The starting design was an 87-residue minibinder that sat against loops and a short helix of the Escherichia coli inhibitor of g-type lysozyme.

Target sequence: AGKNVNVEFRKGHSSAQYSGEIKGYDYDTYTFYAKKGQKVHVSISNEGADTYLFGPGIDDSVDLSRYSPELDSHGQYSLPASGKYELRVLQTRNDARKNKTKKYNVDIQIK

Starting design: MRTLKILEVIRTRVEDPEGIYVIMEFEFLDLDTGERIEAYAFYTAKSLKRNKVLRIIRKLTEGDIIVAKLKPEGDILVIDSIERIID

Here is the predicted structure of the unmutated complex.
Amino acid sequence: AGKNVNVEFRKGHSSAQYSGEIKGYDYDTYTFYAKKGQKVHVSISNEGADTYLFGPGIDDSVDLSRYSPELDSHGQYSLPASGKYELRVLQTRNDARKNKTKKYNVDIQIK
Amino acid sequence: MRTLKILEVIRTRVEDPEGIYVIMEFEFLDLDTGERIEAYAFYTAKSLKRNKVLRIIRKLTEGDIIVAKLKPEGDILVIDSIERIID
């Protein structure tokens, strides 16, 4: 299994940056608490690594990639409920089956 | 039903006055016939909430093998249903 990180922001900052590595079917989890209506933006350095959001008010998962229709014109997703959210960083099924390792840098912004 | 290997998938995010939608363009290899088949899928934030098949489709990537039904829709083929994904 991958790592689990509680997201922390420096005083006066709304974004945090993390580095990680995922192998096979493992995924890294970034946990944060947020309120309904806050906006989340995520960018990731490795396009072979996917970013999906799970949490209250989300029925399945929300794709946070730049292709997602769930993002607004500023690339932000408005959170549907207050509570604990998990951002998962994982690789495609095909890459996971081949037991590939993906290194990434992820920038998480919550406003 | 066809057994299809995804050779290529291209995603295009389109913003127009009526909303945001995504076009997925697939090139399949039919593993039973050897035929190469071009097919499409379309989704919005709203349709993803309503349709579990679309939630599966959007996660498909090159190299995946699916057992699926395609149907004509005008001049193109679209994915109608997915019976299973083969690991």
């Amino acid at each position: 299994a991958g790592k689990n990180v509680n997201v922390e922001f420096r005083k006066g900052h709304s974004s945090a940056q993390y580095s990680g590595e995922i192998k096979g079917y493992d995924y890294d989890t970034y946990t944060f608490y947020a309120k309904k209506g806050q906006k989340v933006h995520v960018s990731i350095s490795n396009e072979g690594a996917d970013t999906y959001l799970f949490g209250p008010g989300i029925d399945d998962s929300v794709d946070l990639s730049r292709y997602s229709p769930e993002l607004d014109s500023h690339g932000q997703y408005s959170l549907p409920a207050s509570g604990k959210y998990e951002l998962r960083v994982l690789q495609t099924r095909n890459d996971a089956r081949k037991n590939k390792t993906k290194k990434y840098n992820v920038d998480i912004q919550i406003k | 039903m066809r057994t299809l290997k995804i050779l290529e998938v291209i995603r295009t995010r389109v913003e127009d006055p009526e909303g945001i939608y995504v076009i997925m363009e697939f090139e399949f290899l039919d593993l039973d016939t050897g035929e190469r088949i071009e097919a499409y899928a379309f989704y919005t934030a709203k349709s993803l909430k309503r349709n579990k098949v679309l939630r599966i489709i959007r996660k498909l990537t090159e190299g995946d093998i699916i057992v699926a039904k395609l149907k004509p829709e005008g001049d193109i083929l679209v994915i109608d249903s997915i019976e299973r994904i083969i690991d």

All structures and changes in binding described here were computed, not measured.

Binder Arg11 and Arg13 lay against target Tyr67, and Arg13 also hydrogen-bonded to the target backbone at Ser68 and Leu71. Binder Ile20, Val22, Tyr43 and Leu48 gathered around target Pro69, while binder Ala45 met target Glu70. On the binder's second helix, Arg55 paired with target Asp60, Arg58 engaged target Ser61 and Glu70, and Lys59 rested on target Tyr52. Binder Thr61, Glu62, Asp64 and Ile85 covered the target from Thr92 to Asn94. Each design was made from, and compared with, the best so far, termed the reference.

Predicted affinity for the Glu38Arg/Leu54Phe design went up. Neither position, in the binder's third strand and second helix respectively, touched the target steadily before or after. Binder Leu48 gained contact with target Glu70, and the salt bridge from binder Arg55 moved from target Asp60 to Asp59. The benefit was probably indirect and could not be assigned to either edit. Both were carried forward in the new reference.

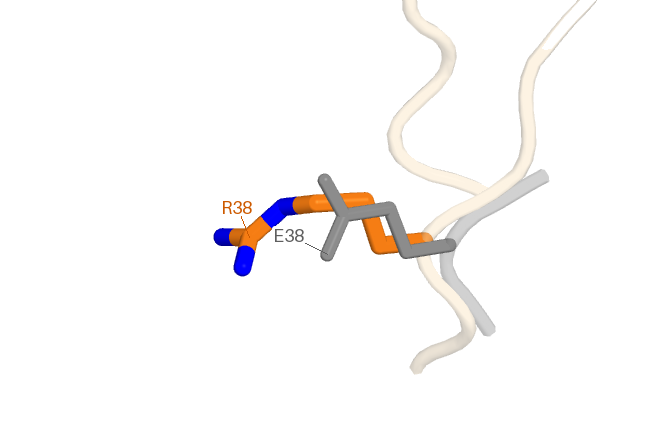
Glu38Arg is shown with the old side chain gray and the new one orange; target residues, blue in close-ups, are too distant to appear here. Only one of the repeated predictions is pictured each time, with dashes for its possible hydrogen bonds; the text follows the consensus of the predictions, so the two can differ.

Ala45Leu/Arg55His was predicted to be strongly detrimental. In the binder's first helix, Leu45 still met target Glu70. Binder His55 stayed against target Asp60 but lost the salt bridge to Asp59, as expected of a shorter, mostly neutral side chain facing an acidic loop. Lost charge pairing, added bulk at position 45, or both may have been responsible.

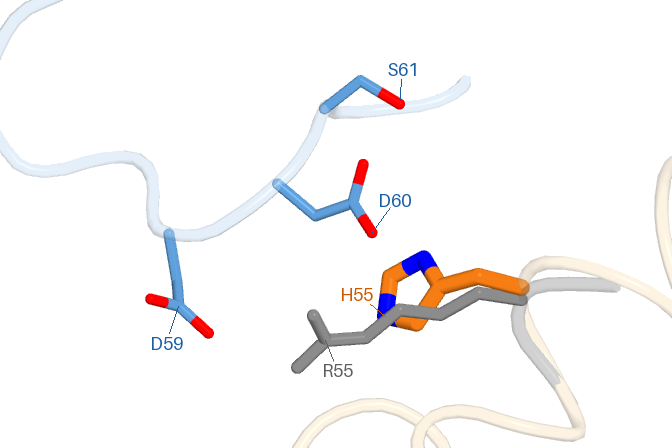
Arg55His is shown beside target Asp59, Asp60 and Ser61.

Arg13Gly/Val22Ile gave a severely impaired binder in the prediction. Glycine in the first strand gave up the arginine's packing against target Tyr67 and its hydrogen bonds to the target backbone at Ser68, Leu71 and Asp72. Binder Arg11 also left Tyr67, whereas Ile22, in the second strand, remained on target Pro69. Losing the arginine was the more visible explanation, although the larger isoleucine may have contributed.

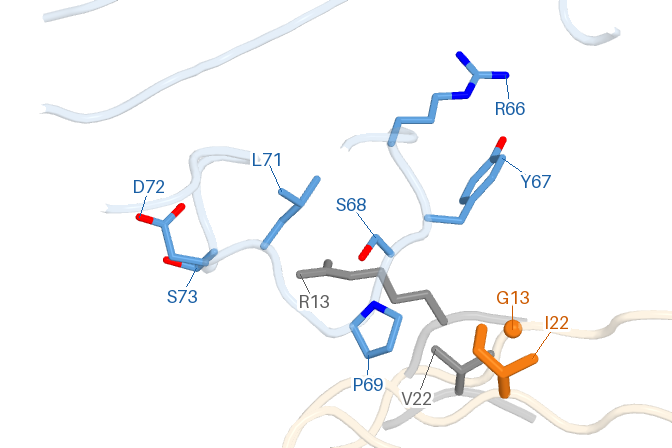
Arg13Gly and Val22Ile are shown with the target loop, including Tyr67, Ser68, Pro69, Leu71 and Asp72.

With Ile20Ser/Glu62Leu, the binder's modelled hold on the target loosened. Ile20, in its second strand, had packed against target Pro69, which the small, polar serine only grazed. At binder loop position 62, the backbone hydrogen bond shifted from target Asn94 to Arg97. Poorer nonpolar cover for the proline ring was a plausible cost, but the edits were not separated.

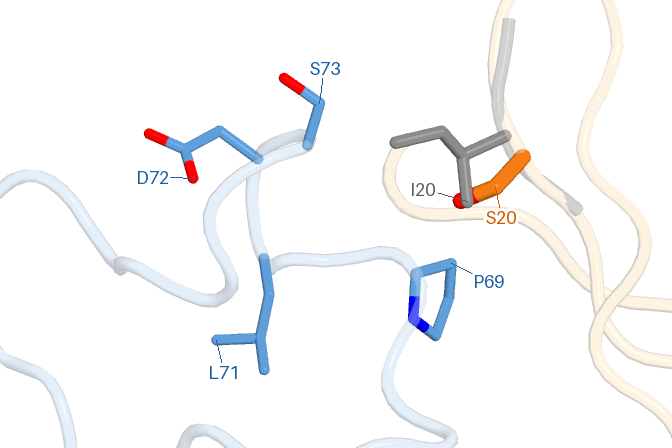
Ile20Ser is shown near target Pro69, Leu71, Asp72 and Ser73.

The predicted grip of Tyr43Val/Lys59Ile was looser than that of the reference. Valine in the third strand scarcely reached target Pro69, where the tyrosine had packed, and isoleucine kept little of the lysine's contact with target Tyr52. Binder Asp64 and Ile85 also lost their contacts with target Arg93. Both branched replacements may have been too short for these sites.

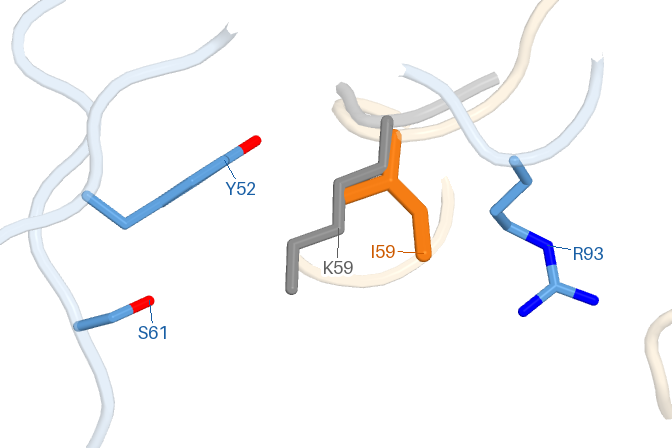
Lys59Ile is shown with target Tyr52, Ser61 and Arg93.

Predicted affinity for Pro17Glu stayed about the same. This binder loop position had no lasting target contact with either side chain, consistent with its tolerance of a new charge. Elsewhere, binder Asp87 gained contact with target Arg97 while binder Thr61 left target Thr92. The edit was not retained.

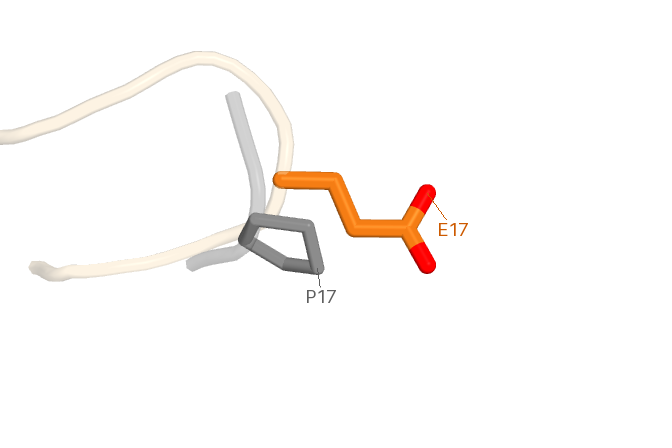
Pro17Glu is shown with no target residue close enough to draw.

The computed effect of Lys59Met/Glu62Asp was inconsequential, and the reference stood. Methionine lay against target Tyr52 as lysine had, suggesting that this contact relied on a long, flexible chain more than on positive charge. Aspartate preserved both the negative charge of binder position 62 and its backbone hydrogen bond to target Asn94.

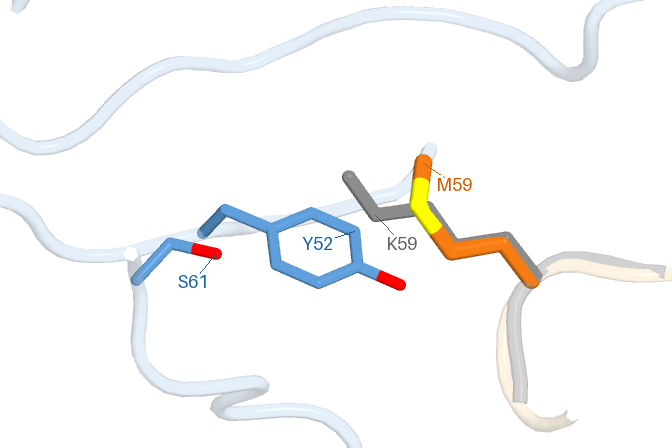
Lys59Met is shown beside target Tyr52 and Ser61.

Arg13Val/Ile85Tyr was modelled as a greatly impaired binder. Valine still touched target Tyr67, but its side chain could not donate the arginine's hydrogen bonds to the target backbone. Tyrosine in the binder's fifth strand only brushed target Arg93, against which isoleucine had packed. As with glycine at position 13, binder Arg11, Ala45 and Leu48 lost contacts, suggesting that Arg13 helped seat the whole target loop, although it was never edited alone.

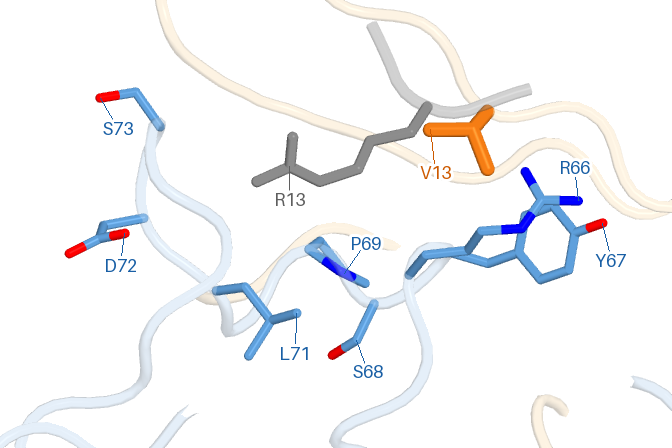
Arg13Val is shown with the target loop, including Tyr67, Ser68, Leu71 and Asp72.

With Tyr21Phe/Phe54Leu, the predicted hold weakened. Neither binder position 21, in the second strand, nor position 54 engaged the target steadily in either form. However, binder Leu48 left target Glu70 and the Arg55 salt bridge returned to target Asp60, undoing the shifts seen when Phe54 was introduced. Binder Arg58 also lost a hydrogen bond to target Ser61. This suggested an indirect role for Phe54, without excluding a cost from removing the Tyr21 hydroxyl.

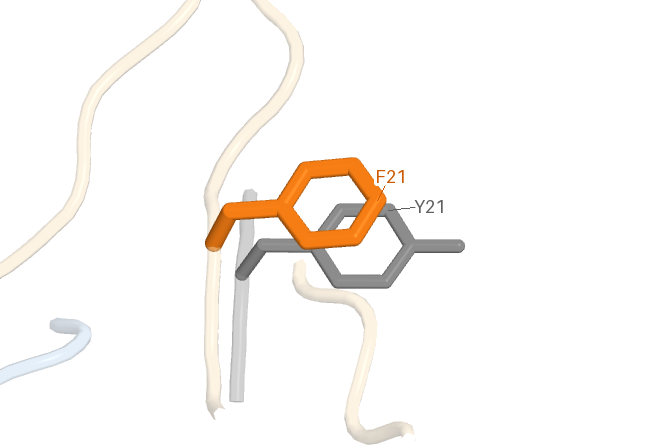
Tyr21Phe is shown with no target residue within drawing distance.

The Thr44Ile design had a looser computed grip than the reference. Both side chains at this binder loop position made only glancing contact with target Pro69, but binder Leu48 no longer packed against that proline. A threonine just before a helix can stabilize its first turn, so isoleucine may have unsettled the helix carrying Leu48.

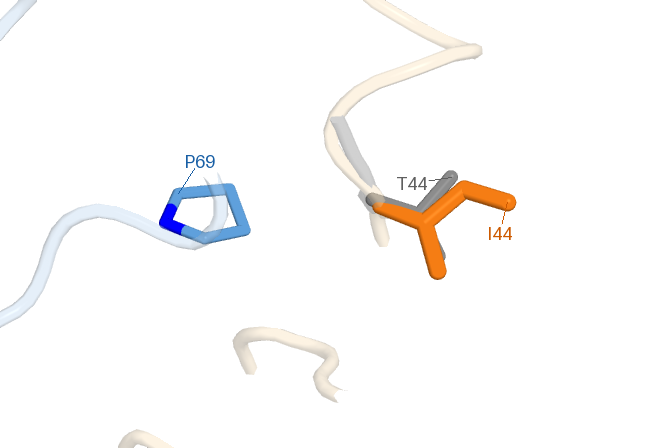
Thr44Ile is shown near target Pro69.

Predicted affinity for Thr61Ser rose slightly. Serine in this binder loop lay against target Thr92 just as threonine had, keeping the hydroxyl while shedding a methyl group. The contacts did not explain the small gain. This design became the reference.

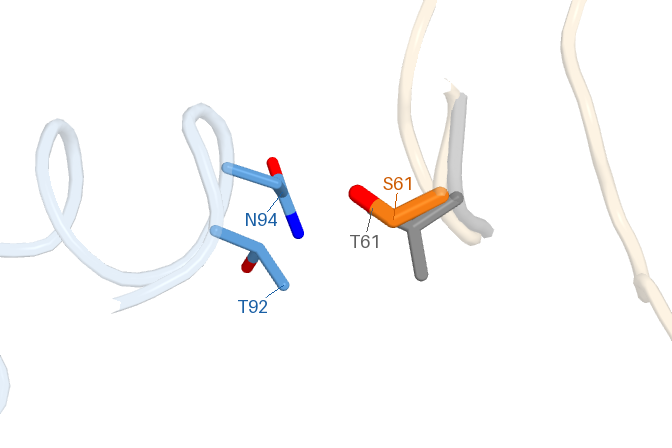
Binder Thr61Ser is shown beside target Thr92 and Asn94.

Val22Tyr/Glu62Tyr was highly detrimental to predicted binding. Binder Tyr22 reached target Tyr67 as well as Pro69, but binder Tyr62 lost the backbone hydrogen bond to target Asn94, and binder Arg55 came away from target Asp60. An aromatic ring at position 22 may have crowded the target loop despite its added contact, and the lost hydrogen bond could also have mattered.

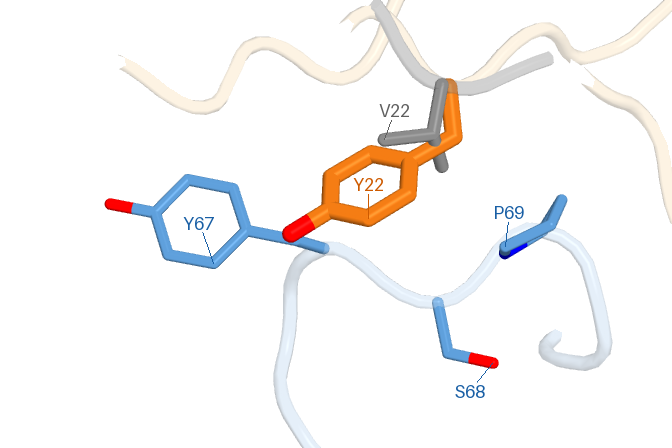
Val22Tyr is shown with target Tyr67, Ser68 and Pro69.

Ala45Met was predicted to be an impaired binder. Methionine kept the alanine's contact with target Glu70. Farther away, binder Glu62 lost its backbone hydrogen bond to target Asn94, while binder Asp87 gained contact with target Arg93. Together with the earlier design containing Leu45, this single edit suggested that there was little room for a large nonpolar side chain beside the acidic Glu70.

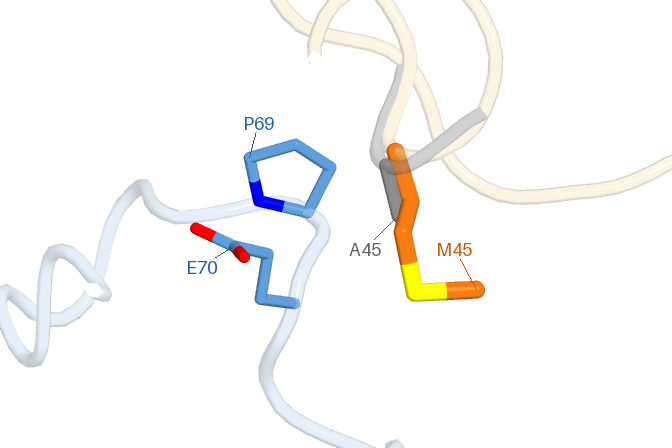
Ala45Met is shown beside target Pro69 and Glu70.

With Lys59Gln, the modelled hold was essentially unchanged, and the edit was not kept. Glutamine maintained the packing against target Tyr52, although binder Arg55 lost contact with target Asp60 and binder Glu62 lost its bond to target Asn94. As with methionine, a long, uncharged side chain appeared sufficient here.

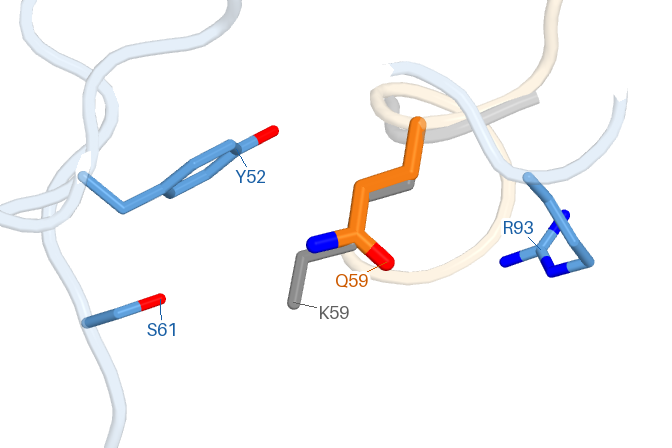
Lys59Gln is shown with target Tyr52, Ser61 and Arg93.

The predicted grip of Val22Ala/Glu62Asp was far tighter, and both edits entered the reference. Alanine still contacted target Pro69, aspartate kept the backbone hydrogen bond to target Asn94, and binder Arg58 gained packing against target Tyr52. A smaller residue at position 22 may have let the target loop settle more comfortably against the sheet. Glu62Asp had made little difference alongside Lys59Met, which hinted at a role for the alanine, but neither edit was tested alone.

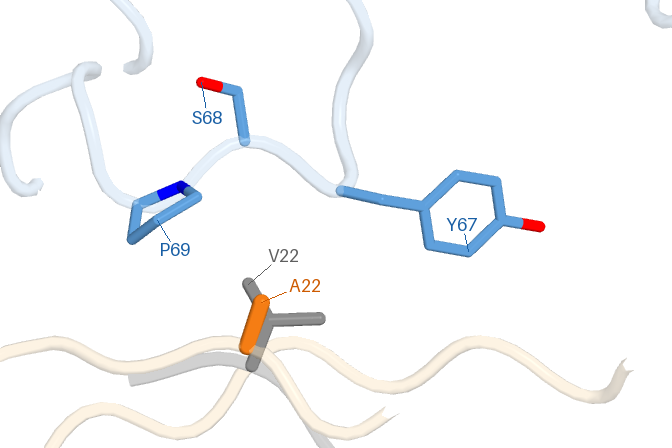
Val22Ala is shown with target Tyr67, Ser68 and Pro69.

Predicted affinity for Ile20Tyr/Ala45Tyr fell sharply. In the reference, binder Ile20 lay against target Pro69 and Asp72, and binder Ala45 against target Glu70. The edited binder could not be placed reliably on the target, so its contacts were unknown. Crowding of the target loop by the large rings was one possible cause.

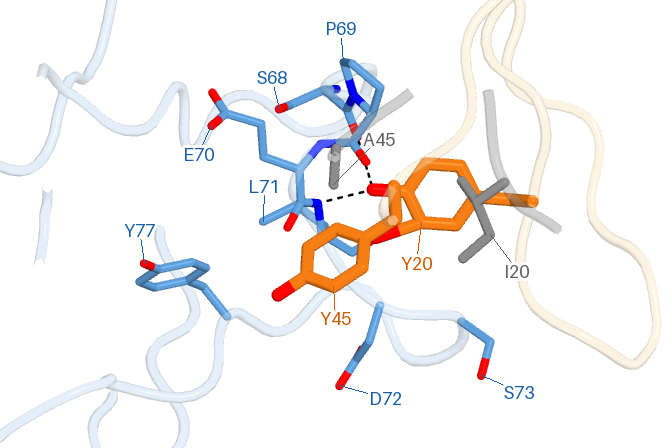
Ile20Tyr and Ala45Tyr are shown with target residues including Pro69, Glu70 and Asp72.

The computed verdict on Ala22Val/Leu48Gly was strongly detrimental. Valine remained on target Pro69, but glycine removed the leucine's contact with target Glu70 and may have destabilized the binder's first helix. Binder Arg58 also left target Tyr52, and binder Arg55 left target Asp60. Restored bulk at position 22 and the missing side chain at position 48 could each have contributed.

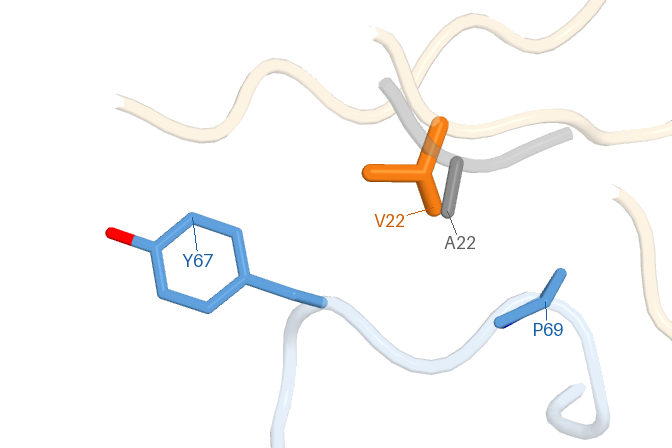
Ala22Val is shown beside target Tyr67 and Pro69.

Ala22Val/Ala45Pro yielded a much poorer binder in the prediction. Valine again touched target Pro69, while binder position 45 shifted its contact from target Glu70 to Pro69. Binder Arg13, Glu15 and Ile20 lost contacts at target Asp72 and Ser73. Proline may have altered the start of the helix, although the large losses in both designs that restored Val22 were also consistent with a preference for alanine at position 22.

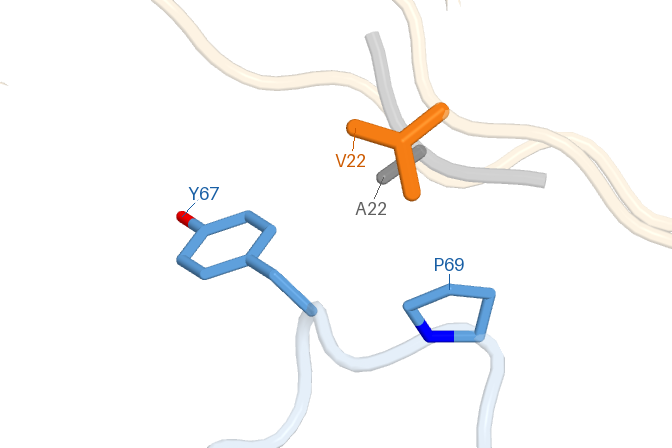
Ala22Val is shown in this design with target Tyr67 and Pro69.

With Arg50Glu, the predicted hold remained about the same. Neither side chain at this position in the binder's first helix contacted the target steadily, which probably explained why reversing the charge mattered little. Binder Arg58 left target Tyr52 and binder Asp62 lost its backbone bond to target Asn94, suggesting that neither contact was decisive. The edit was not carried forward.

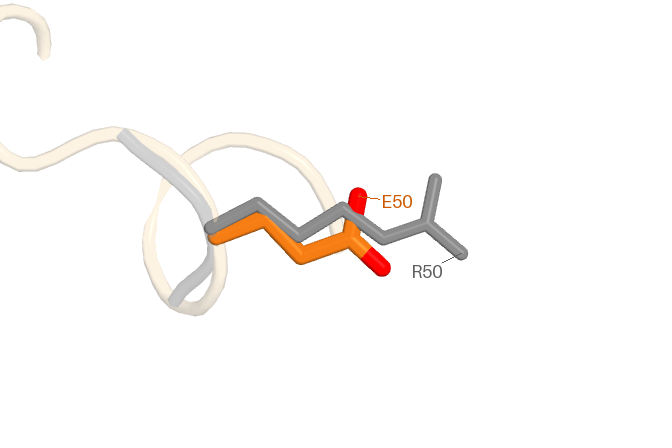
Arg50Glu is shown with no target residue near enough to appear.

The best design overall carried Val22Ala/Glu38Arg/Leu54Phe/Thr61Ser/Glu62Asp. Its predicted binding was far better than that of the starting design, and its interface was modelled with confidence.

Final design: MRTLKILEVIRTRVEDPEGIYAIMEFEFLDLDTGERIRAYAFYTAKSLKRNKVFRIIRKLSDGDIIVAKLKPEGDILVIDSIERIID

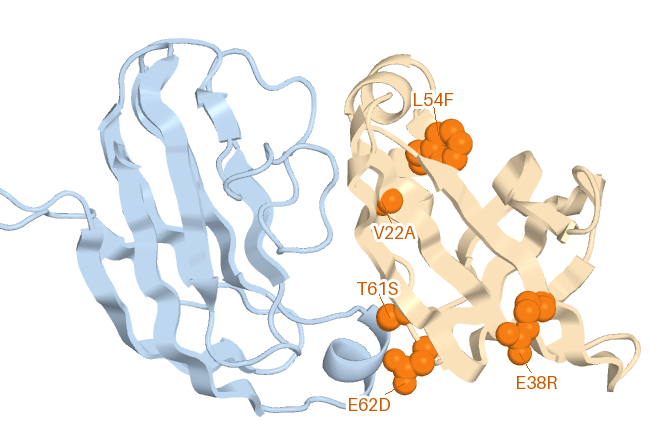
The final complex is shown with the target pale blue, the binder pale orange and the side chains that differ from the start as orange spheres.

Taken together, the predictions favored a binder that fitted closely around the target loop from Tyr67 to Ser73. Arginine at binder position 13 supplied both packing against target Tyr67 and hydrogen bonds to the loop backbone. Around target Pro69 and Glu70, the preferred arrangement combined the substantial hydrophobic side chains of binder Ile20, Tyr43 and Leu48 with small alanines at positions 22 and 45, and kept threonine at position 44. Many of these preferences were inferred from paired edits.

Beyond that loop, the favored design matched the target's charges. Binder Arg55 and Arg58 paired with target Asp59 and Glu70, while binder Asp64 and Asp87 faced the basic patch of target Arg93 and Arg97. Binder position 59 accepted lysine, methionine or glutamine against target Tyr52, serine was slightly preferred to threonine at binder position 61, and an acidic residue suited position 62. Phe54, introduced with Arg38, may have supported the binder's interface indirectly. The predictions argued against designs that removed Arg13 or Arg55, trimmed the hydrophobic side chains around the target loop, or placed bulky residues at binder positions 22 and 45.